# Side-chain replacements in a nanobody against a carrier domain-containing protein

The target is a carrier domain-containing protein from Actinomycetes.

Target sequence: MITVVSDEVVRTTTLDIIVDELELDIEPADVDVDADLIDVYGADSLGLIQVLARVNKQLSIRVPREQVVDLRTVTLLVQRIIEIRDGKGADQ

Starting nanobody, numbered sequentially along its chain: QVQLQESGGGLVQAGGSLRLSCAASGNVSSLDYMGWYRQAPGKEREFVAGIIGSSTNYADSVKGRFTISRDNAKNTVYLQMNSLKPEDTAVYYCAAFDFETDKDYWGQGTQVTVSS

Here is the predicted structure of the unmutated complex.
């Protein structure tokens, strides 16, 4: 059985979660993936950790929650999810 | 099951200080996030301060005046509130999040009233 999610599925799923969890009033495609989620989109620490929890539930990819302080853009979060999916960084 | 109990609220004059406490009890081993929110009459609940491990975050309106800290041995989070203003008047709620169960928990709230 093949359960590996593609990069595109990671990206689109993460965007959907962010828009929904942070209650953004925009379409996922309109999110600036390089903007600071706290400074530009008004996220707080609870909102970001809830995003990580939904990513874990939907994709079975557990991002260590203390890393949330470094993952303040969609681009960084998606990159970290893909690295964990691929087994990178778990040893680093 | 987790229970949160706030304490330390009260009436204080503008410019004064208060220290809020939130003690967590029950199955607290997977709580990583704890934080403070507040709700003034007729307004939506707003974020005040949060702590994850050693990392802290604050709302712009309280930066430099409020400090969040945690005593892990007591499973207690604190909010030191200095230079209080009448606009800080609100019910202050403690919040916690359990990443393993995807459950958030809220206290009953403690009233802070800042008189001019």
């Amino acid at each position: 059985m093949i359960t590996v999610v593609s990069d595109e599925v990671v990206r689109t799923t993460t965007l959907d979660i962010i828009v929904d969890e942070l209650e953004l009033d925009i379409e996922p495609a309109d999110v600036d993936v390089d903007a600071d989620l706290i400074d530009v989109y008004g996220a707080d620490s609870l909102g970001l950790i809830q995003v990580l929890a939904r990513v874990n539930k939907q994709l079975s990819i557990r991002v260590p929650r203390e890393q949330v302080v470094d993952l303040r853009t969609v681009t960084l979060l998606v990159q970290r999810i893909i690295e964990i999916r691929d087994g990178k960084g778990a040893d680093q | 099951q987790v229970q949160l109990q706030e304490s330390g609220g009260g009436l204080v004059q503008a410019g004064g200080s208060l220290r809020l406490s939130c003690a967590a009890s029950g199955n607290v081993s997977s709580l990583d996030y704890m934080g403070w929110y507040r709700q003034a009459p007729g307004k939506e609940r707003e974020f005040v301060a949060g702590i994850i491990g050693s990392s802290t975050n604050y709302a712009d309106s309280v930066k430099g005046r409020f400090t969040i800290s945690r005593d892990n041995a007591k499973n207690t989070v604190y909010l030191q509130m200095n230079s209080l203003k009448p606009e800080d008047t609100a019910v202050y709620y403690c919040a916690a999040f359990d990443f393993e169960t995807d459950k958030d928990y809220w206290g009953q709230g403690t009233q802070v009233t800042v008189s001019s």

All structures and binding outcomes described here are computed predictions, and none has been measured experimentally.

## 1. D32Q+Y33D+F97M

Predicted affinity is far lower with D32Q+Y33D+F97M than for the starting design, which remains the incumbent. Originally, binder Asp32 forms a salt bridge with target Arg65, binder Tyr33 rests on target Ser45 and Leu46, and binder Phe97 covers target Leu46, Ile49, Gln50 and Ala53. The variant cannot be placed reliably, and no single replacement can be blamed.

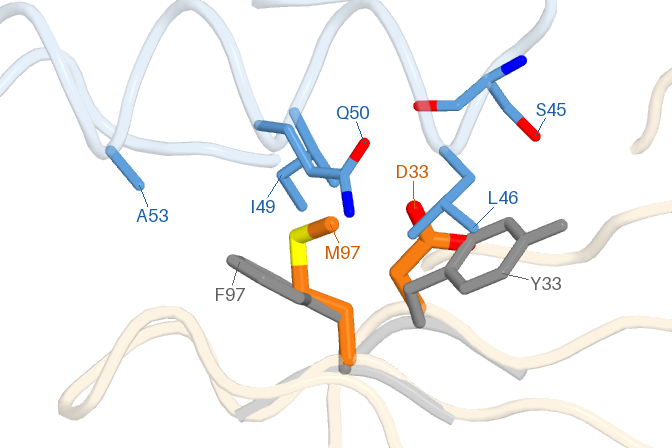
F97M and Y33D overlaid on the earlier pose near target Ser45, Leu46 and Ile49, with old side chains gray, new ones orange and target residues blue. Dashes in these pictures mark polar contacts in a single prediction; a bond that most other predictions lack is treated as absent in the text.

## 2. Y33M

Y33M alone gives much lower predicted affinity. No dependable complex emerges, which suggests that flexible methionine, although hydrophobic, cannot substitute for a flat ring against target Ser45 and Leu46.

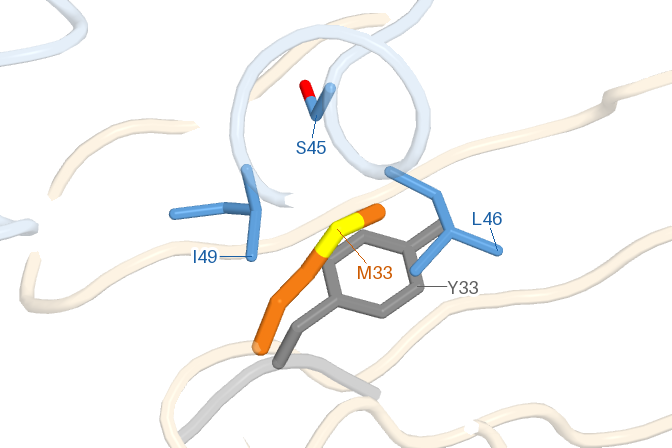
Y33M beside target Ser45, Leu46 and Ile49.

## 3. Y33A

With Y33A, predicted affinity is again far lower. The binding geometry is uncertain, but a methyl group probably leaves bare the helical surface that tyrosine covers.

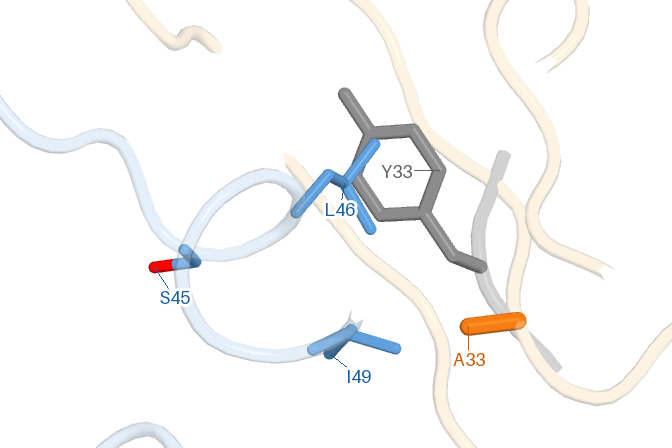
Y33A near target Ser45, Leu46 and Ile49.

## 4. Y33G+T101I+D102W

Y33G+T101I+D102W lowers predicted affinity sharply. It removes both the ring at position 33 and the salt bridge from binder Asp102 to target Lys57, whereas binder Thr101 has no persistent contact to lose. The variant finds no settled orientation, and losing the ring may be enough to explain that.

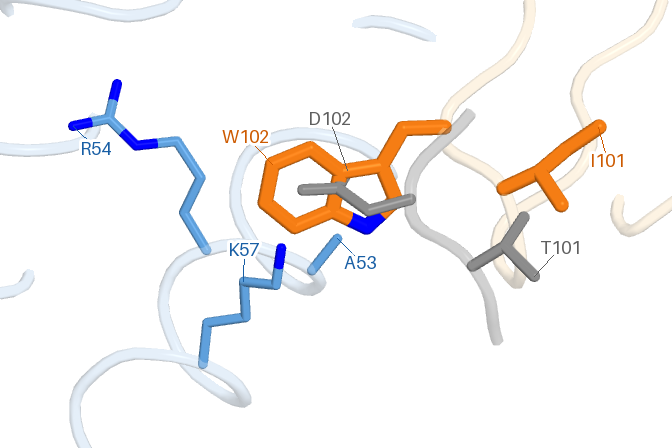
D102W and T101I with target Ala53, Arg54 and Lys57.

## 5. D32L

Predicted affinity is lower with D32L, though the drop is less severe than in the preceding trials. The new placement is unreliable, but leucine is close to aspartate in size, so the missing negative charge opposite target Arg65 is the likely cost.

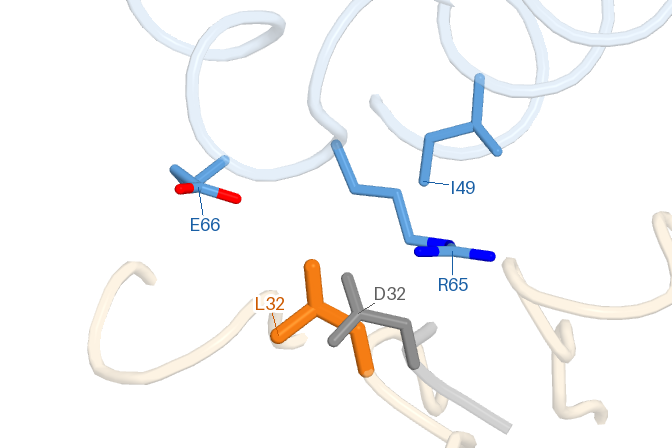
D32L near target Ile49, Arg65 and Glu66.

## 6. Y33N+D102P

The pair Y33N+D102P has far lower predicted affinity than the incumbent. The aromatic ring on target Leu46 and the acid facing target Lys57 both disappear, and proline may also distort the binder's CDR3 loop. No trustworthy structure is available to distinguish these explanations.

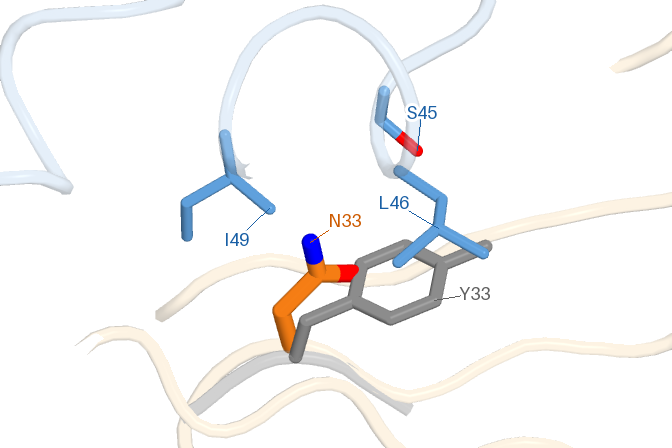
Y33N superimposed on the earlier pose, with target Ser45, Leu46 and Ile49.

## 7. I52L+N57K+F99Y

A large fall in predicted affinity follows I52L+N57K+F99Y. In the incumbent, Ile52 touches target Glu66, Asn57 grazes target Ser45, and Phe99 lies among target Ile49, Leu52, Ala53, Arg62 and Arg65. An added hydroxyl might fit that partly hydrophobic site poorly, but the variant's contacts are unresolved and any of the replacements could contribute.

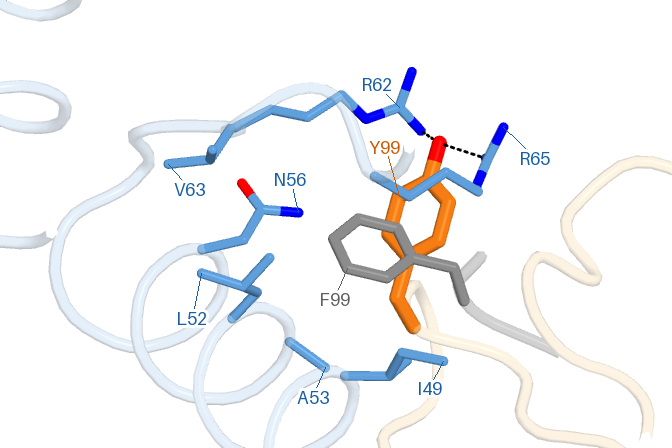
F99Y among target Ile49, Leu52, Ala53, Arg62 and Arg65.

## 8. D102E

D102E raises predicted affinity and becomes the incumbent. Binder Glu102 keeps the salt bridge to target Lys57 and adds packing against target Ala53. The extra methylene plausibly lets the side chain lie along the helix while still presenting its charge.

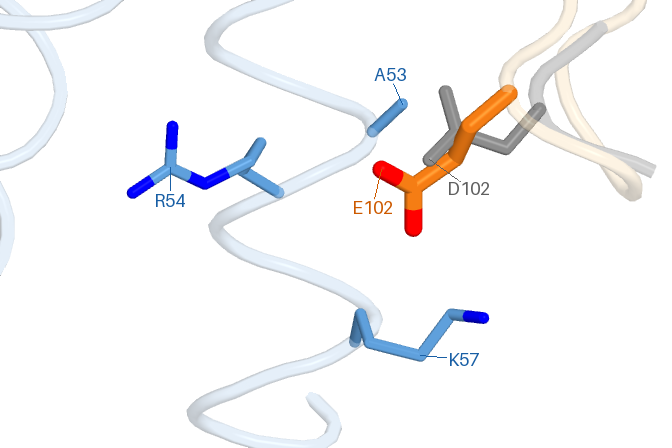
D102E facing target Ala53, Arg54 and Lys57.

## 9. F97M+E102D

Predicted affinity is much lower for F97M+E102D. The variant, whose binding mode is unclear, reverses the replacement just adopted and removes the ring spanning target Leu46, Ile49, Gln50 and Ala53. Methionine probably covers this helical face less well, although its share of the loss is not isolated.

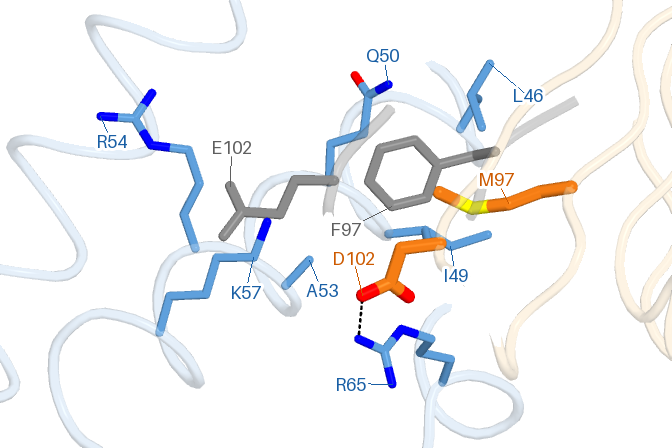
F97M and E102D along target Leu46, Ile49, Gln50, Ala53 and Lys57.

## 10. I52Q

On its own, I52Q leaves predicted affinity far lower. The incumbent's Ile52 sits against target Ile49, Arg65 and Glu66, while the glutamine variant yields no convincing complex. Despite the charged neighbours, this site seems to favor a nonpolar side chain, perhaps because it meets their aliphatic portions.

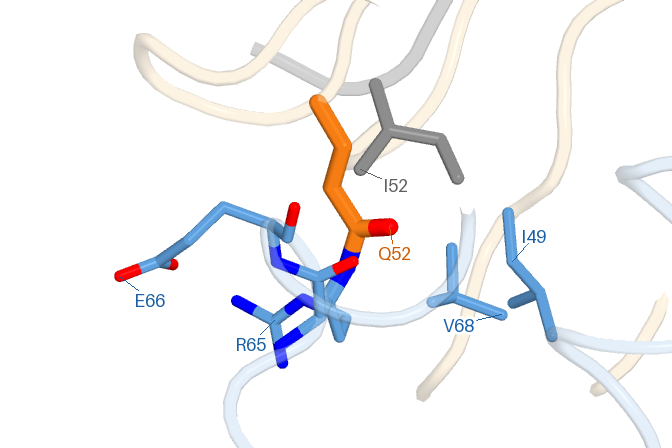
I52Q beside target Ile49, Arg65, Glu66 and Val68.

## 11. F97H+E100A+E102D

F97H+E100A+E102D reduces predicted affinity greatly. It makes the ring at position 97 more polar, deletes the salt bridge from binder Glu100 to target Arg62, and shortens binder Glu102. Each change is plausibly harmful, and the resulting interface cannot be modelled with confidence.

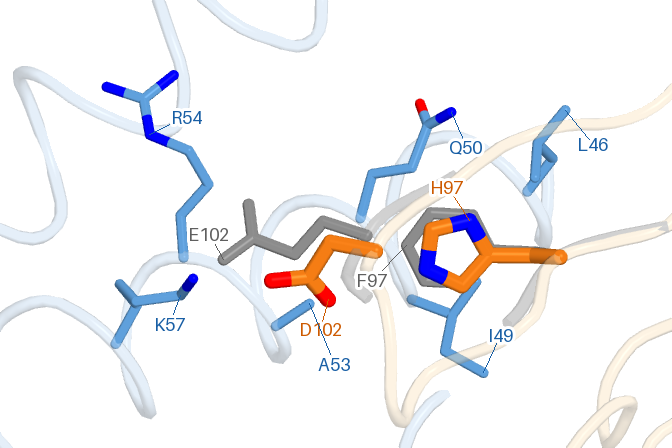
F97H and E102D overlaid on the earlier pose, near target Leu46, Ile49, Ala53 and Lys57.

## 12. D32Y+E100W+E102D

For D32Y+E100W+E102D, predicted affinity is far below the incumbent's. Bulky aromatics replace the acids paired with target Arg65 and Arg62, and the acid facing target Lys57 is shortened. Weaker charge complementarity is a reasonable inference, though the variant's position remains undetermined.

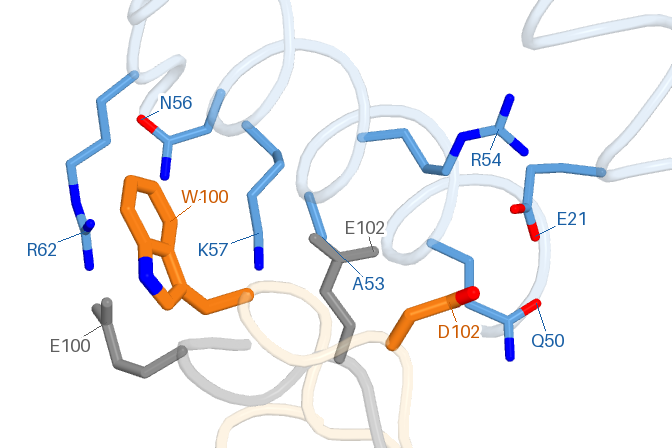
E100W and E102D laid onto the earlier pose, with target Ala53, Lys57 and Arg62.

## 13. Y33F

Predicted affinity is higher with Y33F, which is carried forward. Phenylalanine gives up the hydrogen bond that the incumbent's tyrosine makes to target Ser45, yet still packs against target Ser45, Leu46 and Ile49. The ring therefore appears to matter more than the hydroxyl.

Shifts elsewhere may contribute. Binder Asp32 and Ser55 gain contact with target Ile49 and Val69, respectively, and binder Asp60 no longer lies near the like-charged target Asp39. Binder Tyr37 and Ile52, meanwhile, lose packing against target Asp44 and Glu66.

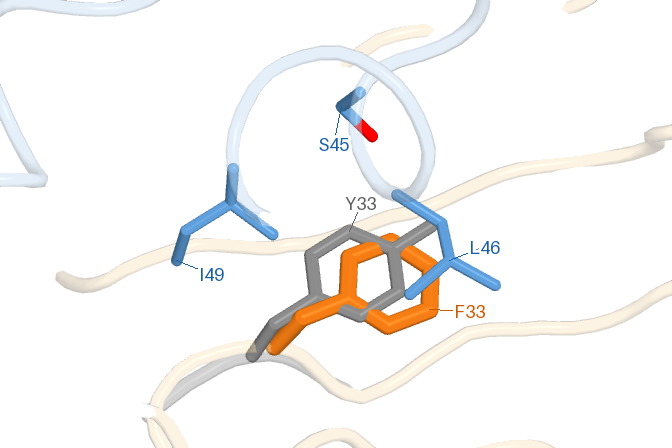
Y33F against target Ser45, Leu46 and Ile49.

## 14. N57F

N57F leaves predicted affinity essentially unchanged, so the incumbent stands. Where asparagine only brushes target Ile38 and Ser45, phenylalanine packs against both and reaches target Val69. The contacts just gained by binder Asp32 and Ser55 are lost, however, which may cancel the benefit.

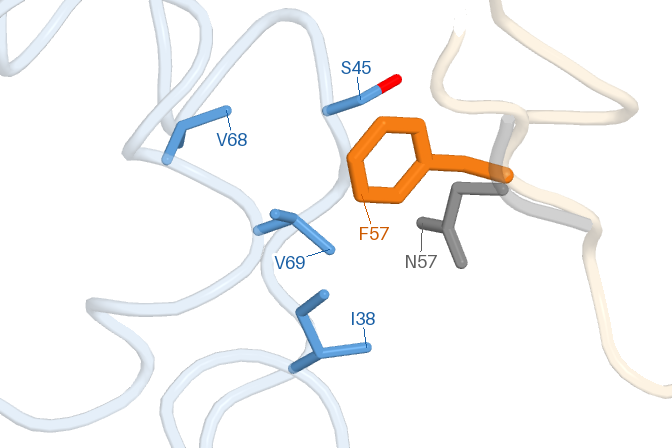
N57F with target Ile38, Ser45, Val68 and Val69.

## 15. L31I+D32E

L31I+D32E has higher predicted affinity and takes over as the incumbent. Binder Glu32 retains the salt bridge to target Arg65 but loses aspartate's contact with target Ile49, and binder Asp104 gains a hydrogen bond to target Gln50. Position 31 makes no lasting contact before or after, but it could influence loop shape, so the credit belongs to the pair.

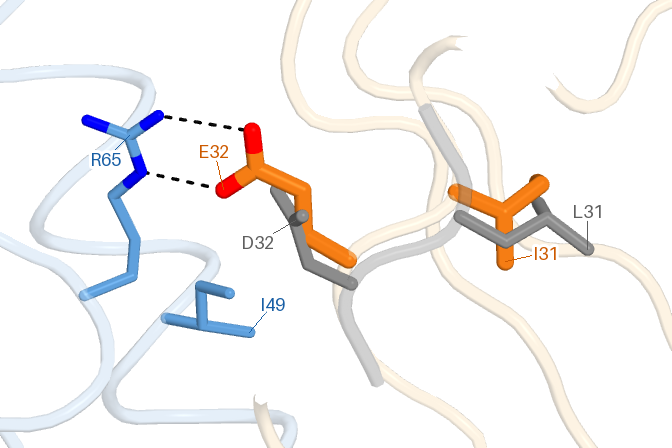
D32E and L31I shown with target Ile49 and Arg65.

## 16. F33W

F33W makes predicted affinity much lower. Tryptophan still lies against target Leu46 and Ile49 and trades packing on target Ser45 for a hydrogen bond, while the bond from binder Asp104 to target Gln50 disappears. These modest changes do not readily explain so large a loss.

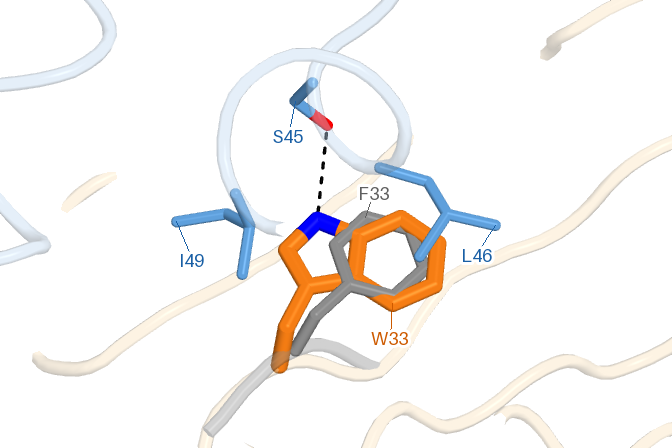
F33W beside target Ser45, Leu46 and Ile49.

## 17. F33W+I52V+N57F

Together, F33W+I52V+N57F give higher predicted affinity, and all three are kept. Binder Trp33 both packs against and hydrogen-bonds to target Ser45, while still covering target Leu46 and Ile49. The smaller Val52 keeps isoleucine's partners, and Phe57 turns marginal contacts into packing across target Ile38, Ser45, Val68 and Val69. Binder Ser55 gains a hydrogen bond to the backbone of target Glu66, although binder Phe99 loses contact with target Ile49.

F33W alone is harmful in this same background, and N57F alone is neutral in an earlier one, so the replacements appear to cooperate. Valine may make room for the larger rings, but I52V is not tested separately.

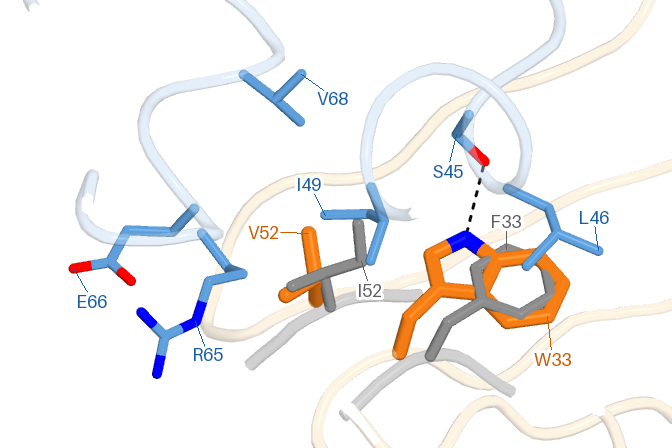
I52V and F33W near target Ser45, Leu46, Ile49, Arg65 and Glu66.

## 18. G50R

Predicted affinity drops steeply with G50R. Binder Gly50 only skims target Ser45, and the arginine variant has no well-defined placement. A long, charged side chain probably cannot fit into this part of the interface.

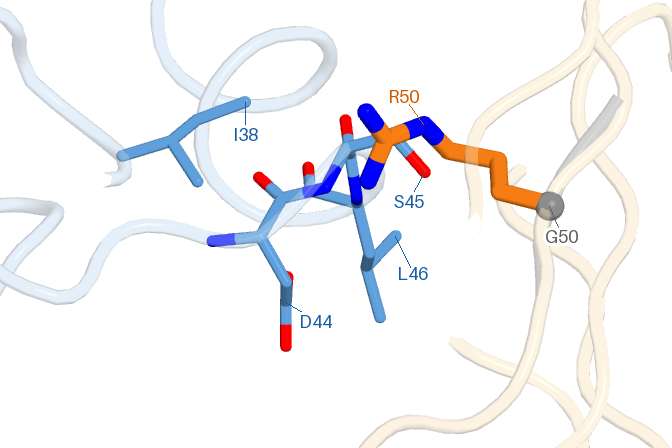
G50R superimposed on the earlier pose, with target Ile38, Asp44, Ser45 and Leu46.

## 19. W33Q+V52R

W33Q+V52R results in far lower predicted affinity. Two binder side chains that pack against target Ile49 become polar, and the new arginine would bring positive charge close to target Arg65. Either effect could matter, but no reliable complex is obtained.

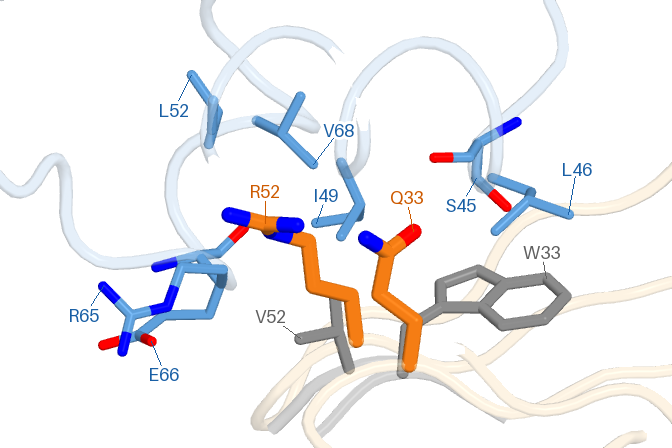
V52R and W33Q overlaid on the earlier pose, near target Ser45, Ile49, Arg65 and Glu66.

## What the predictions favor

The best design comes from trial 17. It carries L31I+D32E+Y33W+I52V+N57F+D102E and has far higher predicted affinity than the starting nanobody.

Final sequence: QVQLQESGGGLVQAGGSLRLSCAASGNVSSIEWMGWYRQAPGKEREFVAGIVGSSTFYADSVKGRFTISRDNAKNTVYLQMNSLKPEDTAVYYCAAFDFETEKDYWGQGTQVTVSS

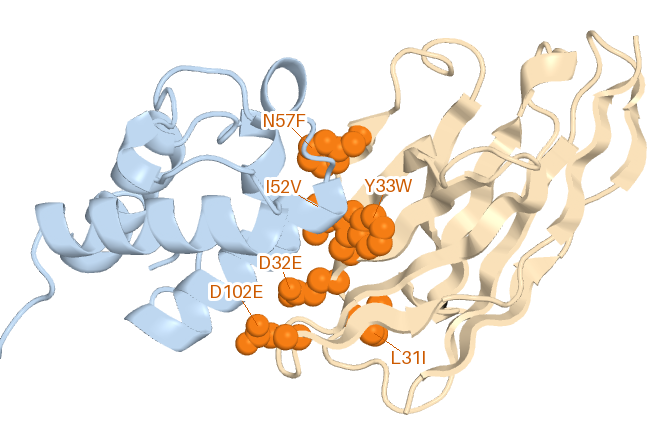
The whole final complex, with the target pale blue, the binder pale orange and side chains that differ from the start as orange spheres.

The predictions favor an aromatic core over the target helix bearing Ser45, Leu46, Ile49 and Ala53. Binder position 33 needs a ring: phenylalanine improves on tyrosine, and tryptophan succeeds only in the variant that also has Val52 and Phe57. Position 52 suits a branched nonpolar residue, while Phe57 extends the core toward target Ile38, Val68 and Val69. Binder Phe97 and Phe99 cover more of the helix and seem worth keeping, although they are replaced only in combinations.

Around this core, the favored binder presents acids to the target's basic residues: Glu32 to Arg65, Glu100 to Arg62, and Glu102 to Arg54 and Lys57. At position 102, glutamate is preferred to the shorter aspartate. Hydrogen bonds from binder Tyr37, Ser55 and Asp104 to target Asp44, Glu66 and Gln50, respectively, complete the modelled interface, along with binder Phe47 resting on target Asp44, though none of these binder positions is varied.

The predictions argue against nonaromatic residues at position 33, polar residues at 52, arginine in place of Gly50, and removal of the salt-bridging acids. They also favor judging a larger ring together with its neighbours, since a replacement that is costly alone can belong to the best combination.